The target was a DUF3783 domain-containing protein from Eubacteriales.

Target sequence, whose residues carry no prefix: MERIVLYNVKHSENIIKSASNMRIKSIVLSEDMTSKTLKDVLDSAKDYKSGDDIFYNEAKAGIVIFCNVTDKHMDKLLFELRNGSSKADYKAVQTKTNSQWTITRILAQMERESMEYRRSLSAVRT

Starting antibody Fv, with heavy (H:) and light (L:) chains each numbered sequentially: VH: QVKLVESGGGVVQPGRSLRLSCEASGFTSNFIQYHWVRQAPGKGLEWVAVIKYDGIKIYYADSVKGRFTISRDNSKNTVFMQMDSLRAEDTAVYYCHRLERYDDIYFSYWGQGTLVTVSS VL: DIQMTQSPSTLSASVGDRVTITCRASQSIDNYLAWYQQKAGKAPKLLIYKASTLQSGVPSRFSGSGSETDFTLTISSLQPDDVATYYCQQRYSDTYTFGQGTKVEIK

Predicted complex (target, then binder):
Amino acid sequence: MERIVLYNVKHSENIIKSASNMRIKSIVLSEDMTSKTLKDVLDSAKDYKSGDDIFYNEAKAGIVIFCNVTDKHMDKLLFELRNGSSKADYKAVQTKTNSQWTITRILAQMERESMEYRRSLSAVRT
Amino acid sequence: QVKLVESGGGVVQPGRSLRLSCEASGFTSNFIQYHWVRQAPGKGLEWVAVIKYDGIKIYYADSVKGRFTISRDNSKNTVFMQMDSLRAEDTAVYYCHRLERYDDIYFSYWGQGTLVTVSS
Amino acid sequence: DIQMTQSPSTLSASVGDRVTITCRASQSIDNYLAWYQQKAGKAPKLLIYKASTLQSGVPSRFSGSGSETDFTLTISSLQPDDVATYYCQQRYSDTYTFGQGTKVEIK
Repeated sequence: MERIVLYNVKHSENIIKSASNMRIKSIVLSEDMTSKTLKDVLDSAKDYKSGDDIFYNEAKAGIVIFCNVTDKHMDKLLFELRNGSSKADYKAVQTKTNSQWTITRILAQMERESMEYRRSLSAVRT
Repeated sequence: QVKLVESGGGVVQPGRSLRLSCEASGFTSNFIQYHWVRQAPGKGLEWVAVIKYDGIKIYYADSVKGRFTISRDNSKNTVFMQMDSLRAEDTAVYYCHRLERYDDIYFSYWGQGTLVTVSS
Repeated sequence: DIQMTQSPSTLSASVGDRVTITCRASQSIDNYLAWYQQKAGKAPKLLIYKASTLQSGVPSRFSGSGSETDFTLTISSLQPDDVATYYCQQRYSDTYTFGQGTKVEIK
């Protein structure tokens, strides 16, 4: 079953619609849900329905997590995230390891990876 | 900046086993898949196996299915290939190929290869 | 498995010539085709992905075209640095098969 998990994504309705057109269900997290593990979110949270309230705070980082999404569908959704109106600071794939992590921990890991990437770019300036 | 180093190649008799390792260093991301690709002496490239981004989806070439097992340890940035019931036809340089993506842009990294020779 | 057939097997051309290498898939692969360059004694290098998208750092004399089953790699003006073997690879199915390769030589 293909799903995406969204937290704090700007204009997220557009990416949710794109996913729905490919039969990919969306779980939209509130801030209090970030203390749950990714596994618990996938097991217990309700799928997003049109008209549901969506949390967004521009001072916080956002994330889209691809859960069992096929490579072809992921290509299309990543293209939409780069070129469309929906914006997320981080994109991640569900793994066996990070399924056991809280959403907060996944966000922290993505922040570390982003910092390492930026340092890598600075080191290649010669 | 990503560097891949394969190891574990060598000379073995048919029917024996080898375990290859591919250790990655440099920038890391969540969207990485690893492939093993082999090249027999004087021949073309042959795709052998893949472990996908999730560490769960795994696929093999028919020529090695049931004999080879790919795995990864993300905590050590290492990919393995256990090669059992080796045959003369498995003689090749084995390359570790890391394919990663950043949005819709692909990055490709290759190790320098490790030689496996299967002879009696 | 999807079979990938390259032609020609060997190609000899002069510096400055336009070089064309073809790759045919045994079934439609949409645009999920990659081209690799391999110089003697070296690991392969990705040139083109999704049939026509140049990898960063690849000279603009390289281009790719085609879709479905028929694909072409073109070198608009062959340079000595382009002496190599070229491989196509389908990335449509999860068995990622390569073509047999095309060796490009000068003269």

All structures and binding effects here were model predictions, and experiments might show something different.

With H:F27L, the binder likely ranked alongside its parent, the starting design. In CDR-H1, phenylalanine had rested against the target's E116 and Y117. Leucine kept only E116, so the ring seemed dispensable, but the parent stayed as it was.

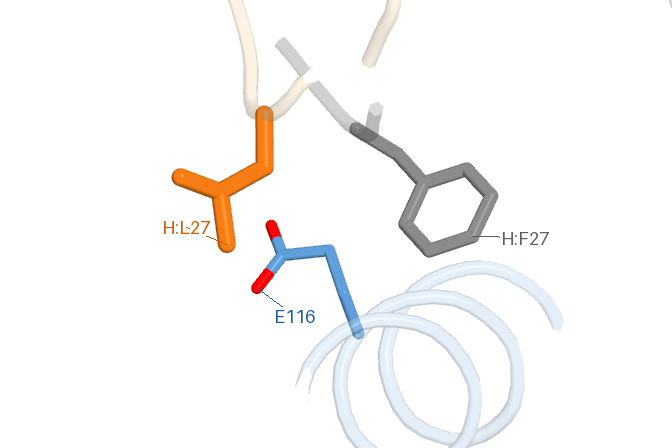
H:F27L near E116, with the old binder laid onto the new pose, the old side chain gray, the new one orange and the target blue. Only one of the repeated predictions is pictured each time, with dashes for its possible hydrogen bonds; the discussion ignores those that don't recur across predictions.

The binder with H:D103I was predicted to underperform the parent. This CDR-H3 aspartate had formed a salt bridge with K91, whereas isoleucine only grazed L78 and K91. It probably gave up a charge pair for very little packing.

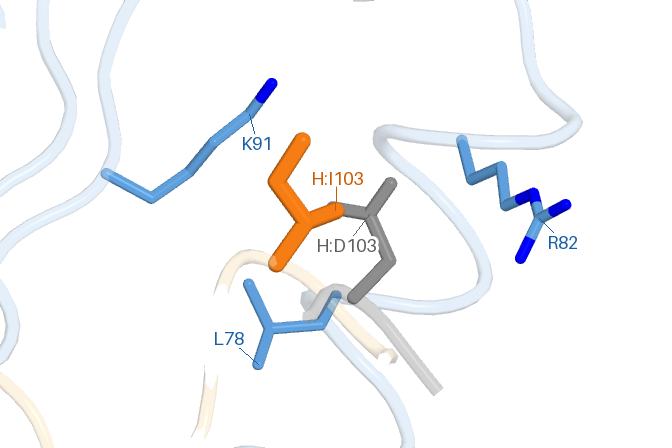
H:D103I with target residues L78, R82 and K91.

For L:N31S, the prediction was a neutral change. Neither asparagine nor serine made lasting contact with the target from this CDR-L1 position, and we left the mutation behind.

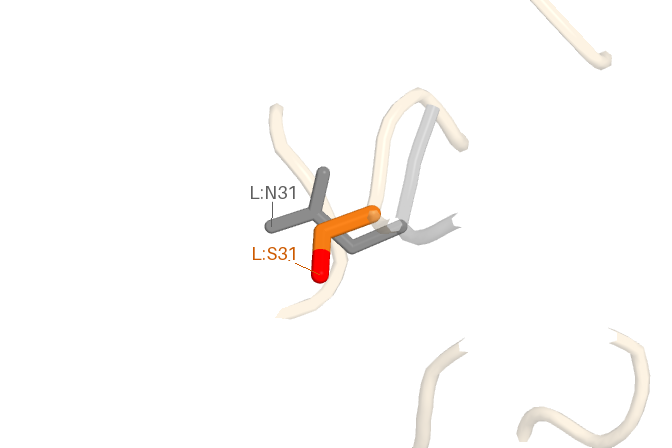
L:N31S, with no target residue close enough to draw.

When L:Y32R was introduced, modelled binding weakened. The CDR-L1 tyrosine had lain against K72, while arginine touched D71 and formed a salt bridge with D75. That sounds attractive, but it apparently did not repay losing the ring and putting a positive charge near a lysine.

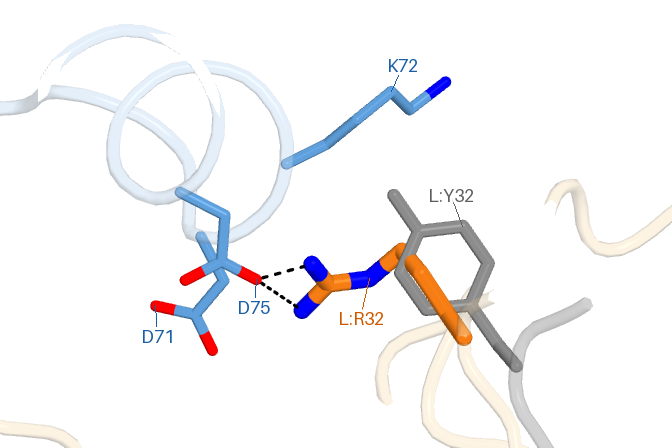
L:Y32R with target residues D71, K72 and D75.

Carrying H:Q33Y, the binder improved in predicted binding and became the new parent. Glutamine in CDR-H1 had hardly reached D71, but tyrosine hydrogen-bonded to it, plausibly thanks to its longer, more rigid side chain. Nearby, H:S29 picked up Y117 and H:N30 picked up M110, although hydrogen bonds to N68 and D75 disappeared elsewhere.

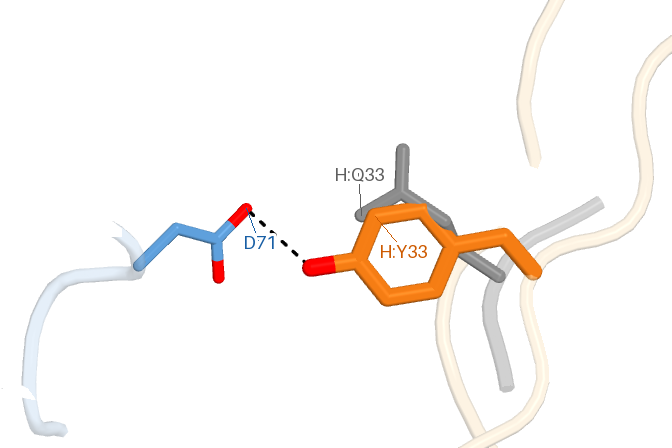
H:Q33Y with target residue D71.

In the L:Y92D variant, computed recognition of the target was poorer than in the parent. The CDR-L3 tyrosine had packed against K72 and made a backbone hydrogen bond to it. Aspartate replaced both with a salt bridge, and some heavy-chain contacts to Y117 went too. Again, K72 seemed to prefer a ring beside it.

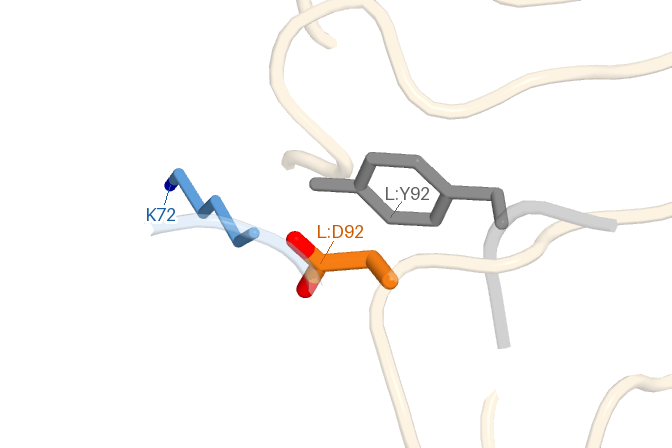
L:Y92D with target residue K72.

With H:I56Y, the binder likely ranked below the parent. Isoleucine in CDR-H2 had just brushed Q94, whereas tyrosine hydrogen-bonded to it and packed against Q94 and T95. But H:S29 lost Y117 and H:N30 lost M110, so the extra bulk may have shifted the fit.

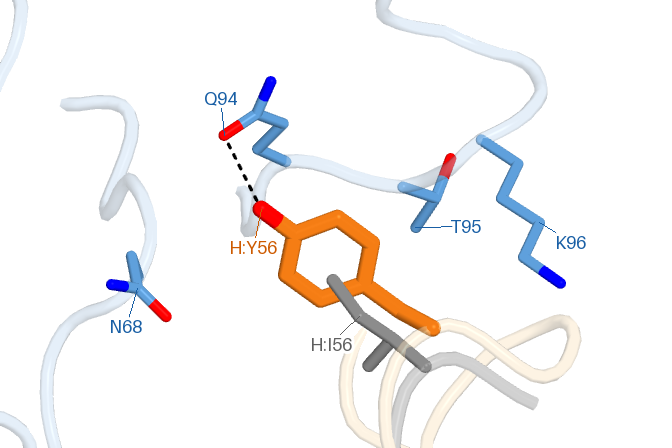
H:I56Y with target residues N68, Q94, T95 and K96.

The binder with H:D103W was expected to bind less well than the parent. Tryptophan spread over L81, R82 and K91, but the salt bridge to K91 was gone. With both a branched and an aromatic replacement falling short, this basic patch appeared to favor the negative charge.

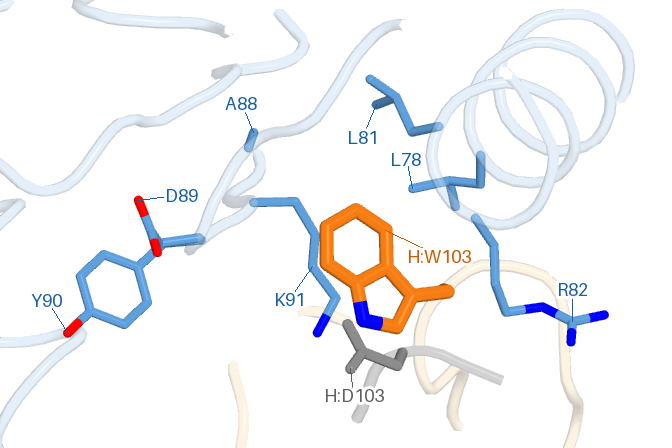
H:D103W amid target residues including L81, R82 and K91.

For L:D94G, the prediction was a large setback. This CDR-L3 aspartate had sat close to the like-charged D71, so you might have expected relief on removing it. Glycine made no stable contact, and L:Y92 lost its backbone hydrogen bond to K72. Perhaps the loop became too flexible, though the contacts did not account for so large a drop.

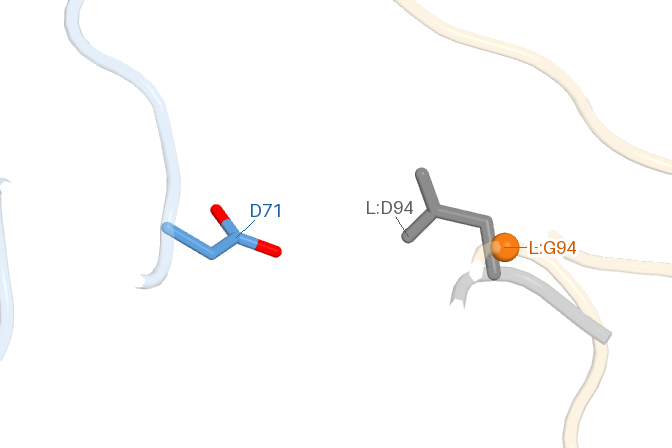
L:D94G with target residue D71.

When L:Y96R went into the parent, predicted binding was weakened. The CDR-L3 tyrosine had scarcely met D71, and arginine formed a salt bridge with it. Meanwhile, H:N30 let go of V93, M110 and E113, suggesting that the new pair came at a cost elsewhere.

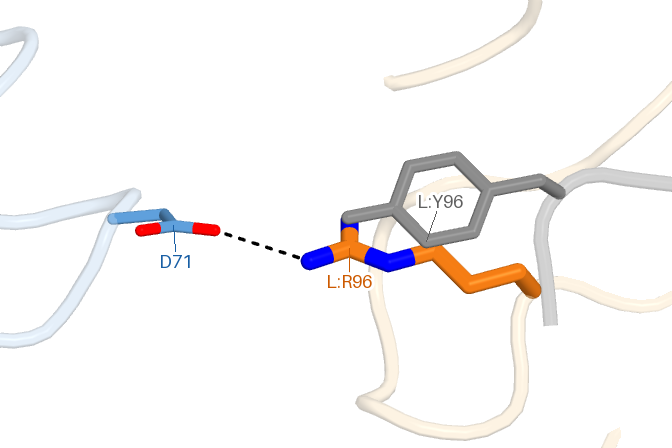
L:Y96R with target residue D71.

Carrying H:D54E, the binder was impaired in modelled binding. In CDR-H2, aspartate had packed against T95 and K96 and hydrogen-bonded to the backbone of K96 and T97. Glutamate bonded to T95 and T97 but lost those backbone contacts. The charge was the same, so the extra methylene probably spoiled a close fit to this target loop.

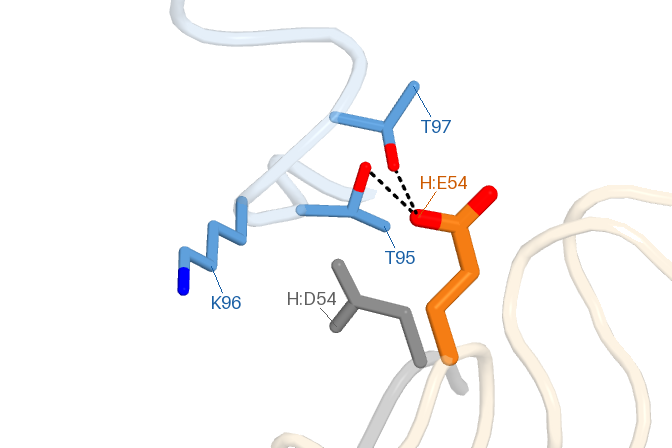
H:D54E with target residues T95, K96 and T97.

In the H:G55E variant, predicted recognition improved, and this became the parent. Glycine at the neighboring CDR-H2 position had made no lasting contact. Glutamate lay against K96, and the framework residue H:N74 gained a hydrogen bond to T97. No salt bridge appeared, so the benefit may have come from simply giving K96 a side chain to rest on.

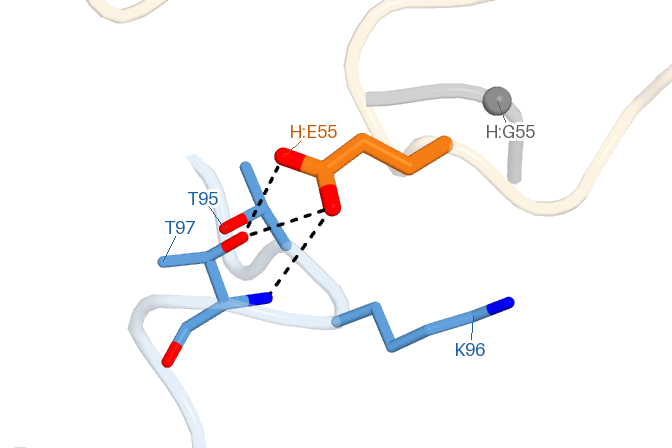
H:G55E with target residues T95, K96 and T97.

With H:Y102L, the binder likely fell below the parent. The CDR-H3 tyrosine had packed against S114 and Y117 and hydrogen-bonded to S114. Leucine retained only Y117, which suggested that this helix was better served by a ring with a hydroxyl.

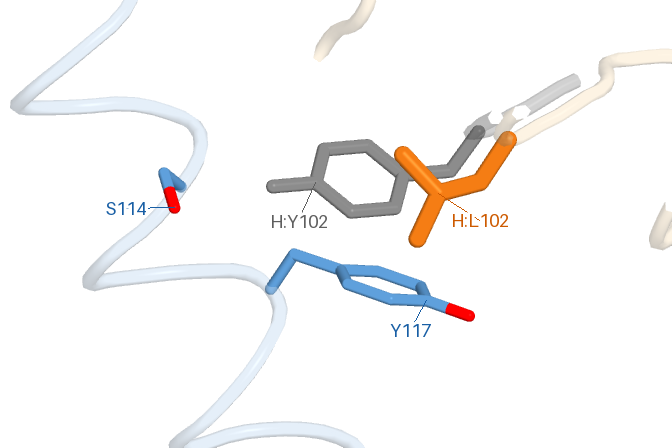
H:Y102L with target residues S114 and Y117.

The binder with H:F31W was predicted to outbind the parent and took its place. Phenylalanine in CDR-H1 had contacted M74, K91, A92 and V93. Tryptophan exchanged A92 for F66 and kept the rest, while H:N30 withdrew from A92 and V93. The larger ring presumably filled this mostly hydrophobic patch better.

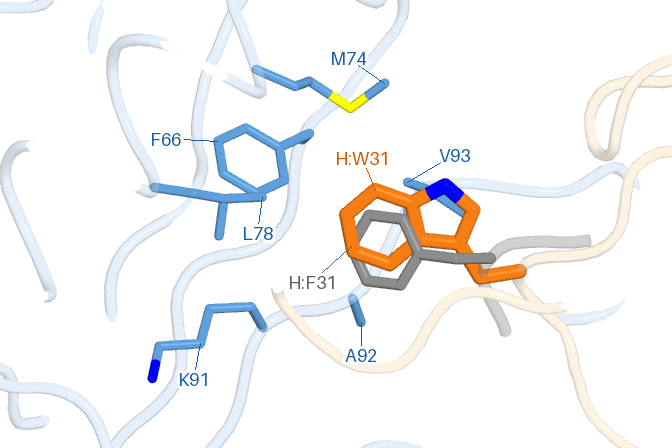
H:F31W with target residues F66, M74, L78, K91, A92 and V93.

For H:Y53R, the computed result was a large setback. The CDR-H2 tyrosine had packed against M74 and V93. Arginine kept both and added a salt bridge to D71, so the contacts alone did not explain the drop. One possibility was the cost of placing a charge against hydrophobic residues, next to the already positive H:K52.

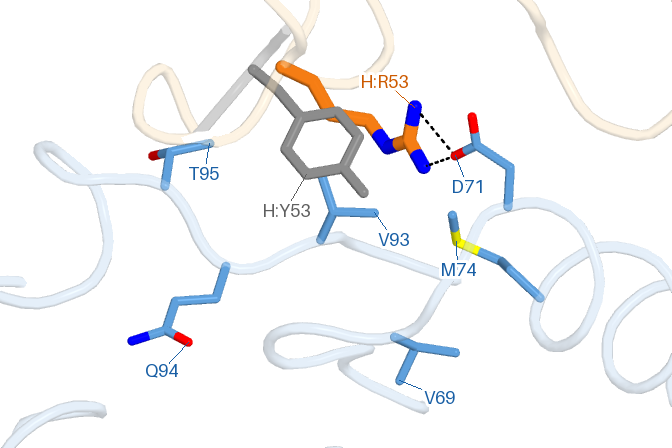
H:Y53R among target residues including D71, M74 and V93.

When H:E55Y was introduced, predicted binding was essentially unchanged, and we kept glutamate. Tyrosine lay against K96 just as glutamate had, supporting the idea that packing mattered more than charge here.

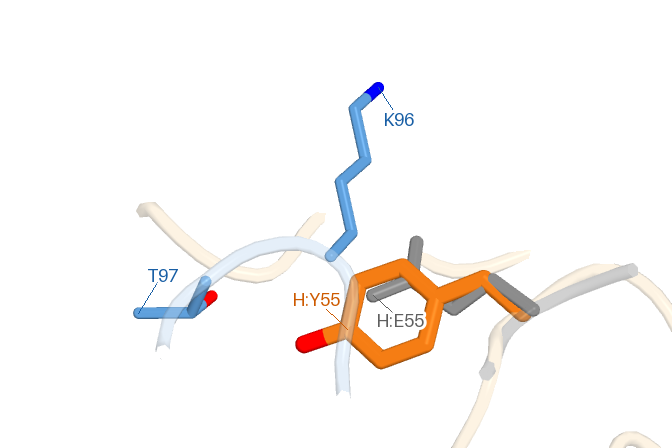
H:E55Y with target residues K96 and T97.

Carrying H:S29D, the binder was also about level with the parent in modelled binding. The CDR-H1 serine had hydrogen-bonded to Y117, whereas aspartate only skimmed E113. That bond was apparently not essential, though serine stayed.

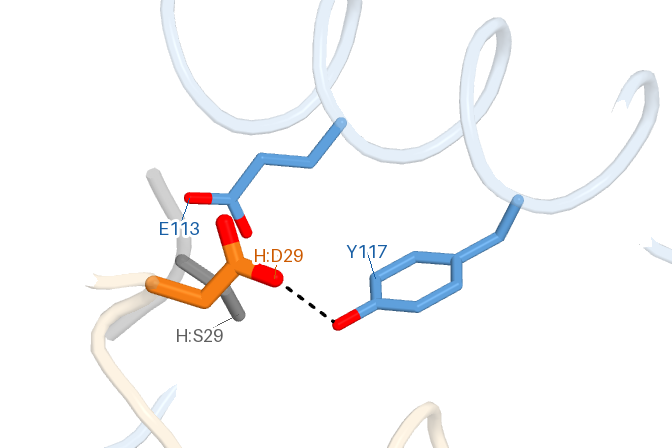
H:S29D with target residues E113 and Y117.

So the best design overall was H:F31W/H:Q33Y/H:G55E, which was predicted to bind far better than the start, with a confidently modelled interface.

Its sequence was: VH: QVKLVESGGGVVQPGRSLRLSCEASGFTSNWIYYHWVRQAPGKGLEWVAVIKYDEIKIYYADSVKGRFTISRDNSKNTVFMQMDSLRAEDTAVYYCHRLERYDDIYFSYWGQGTLVTVSS VL: DIQMTQSPSTLSASVGDRVTITCRASQSIDNYLAWYQQKAGKAPKLLIYKASTLQSGVPSRFSGSGSETDFTLTISSLQPDDVATYYCQQRYSDTYTFGQGTKVEIK

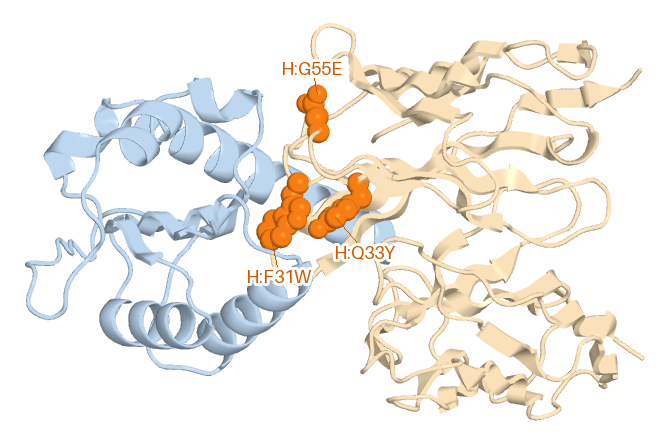
The whole final complex, with the target pale blue, the binder pale orange and side chains that differ from the start as orange spheres.

What, then, did this target want? The predictions favored aromatic residues on the patch around F66, M74 and V93, with tryptophan at H:31 and tyrosine at H:53. They favored tyrosine at H:33 to bond with D71, at H:102 against S114 and Y117, and at L:32 and L:92 against K72. The basic patch at R82 and K91 suited aspartate at H:103, while the T95 to T97 loop suited a short aspartate at H:54 and a side chain at H:55, either glutamate or tyrosine. Salt bridges from H:K52 to D71, H:R101 to D75 and H:D104 to R82 were also part of the final interface, but were never tested. H:27, H:29 and L:31 tolerated the substitutions tried.

The predictions argued against hydrophobic replacements at H:103, a bulky ring at H:56 and glycine in place of L:D94. Above all, they argued against trading a tyrosine for a charged residue around D71, K72 and D75: every such variant gained a salt bridge, and every one was predicted to bind worse.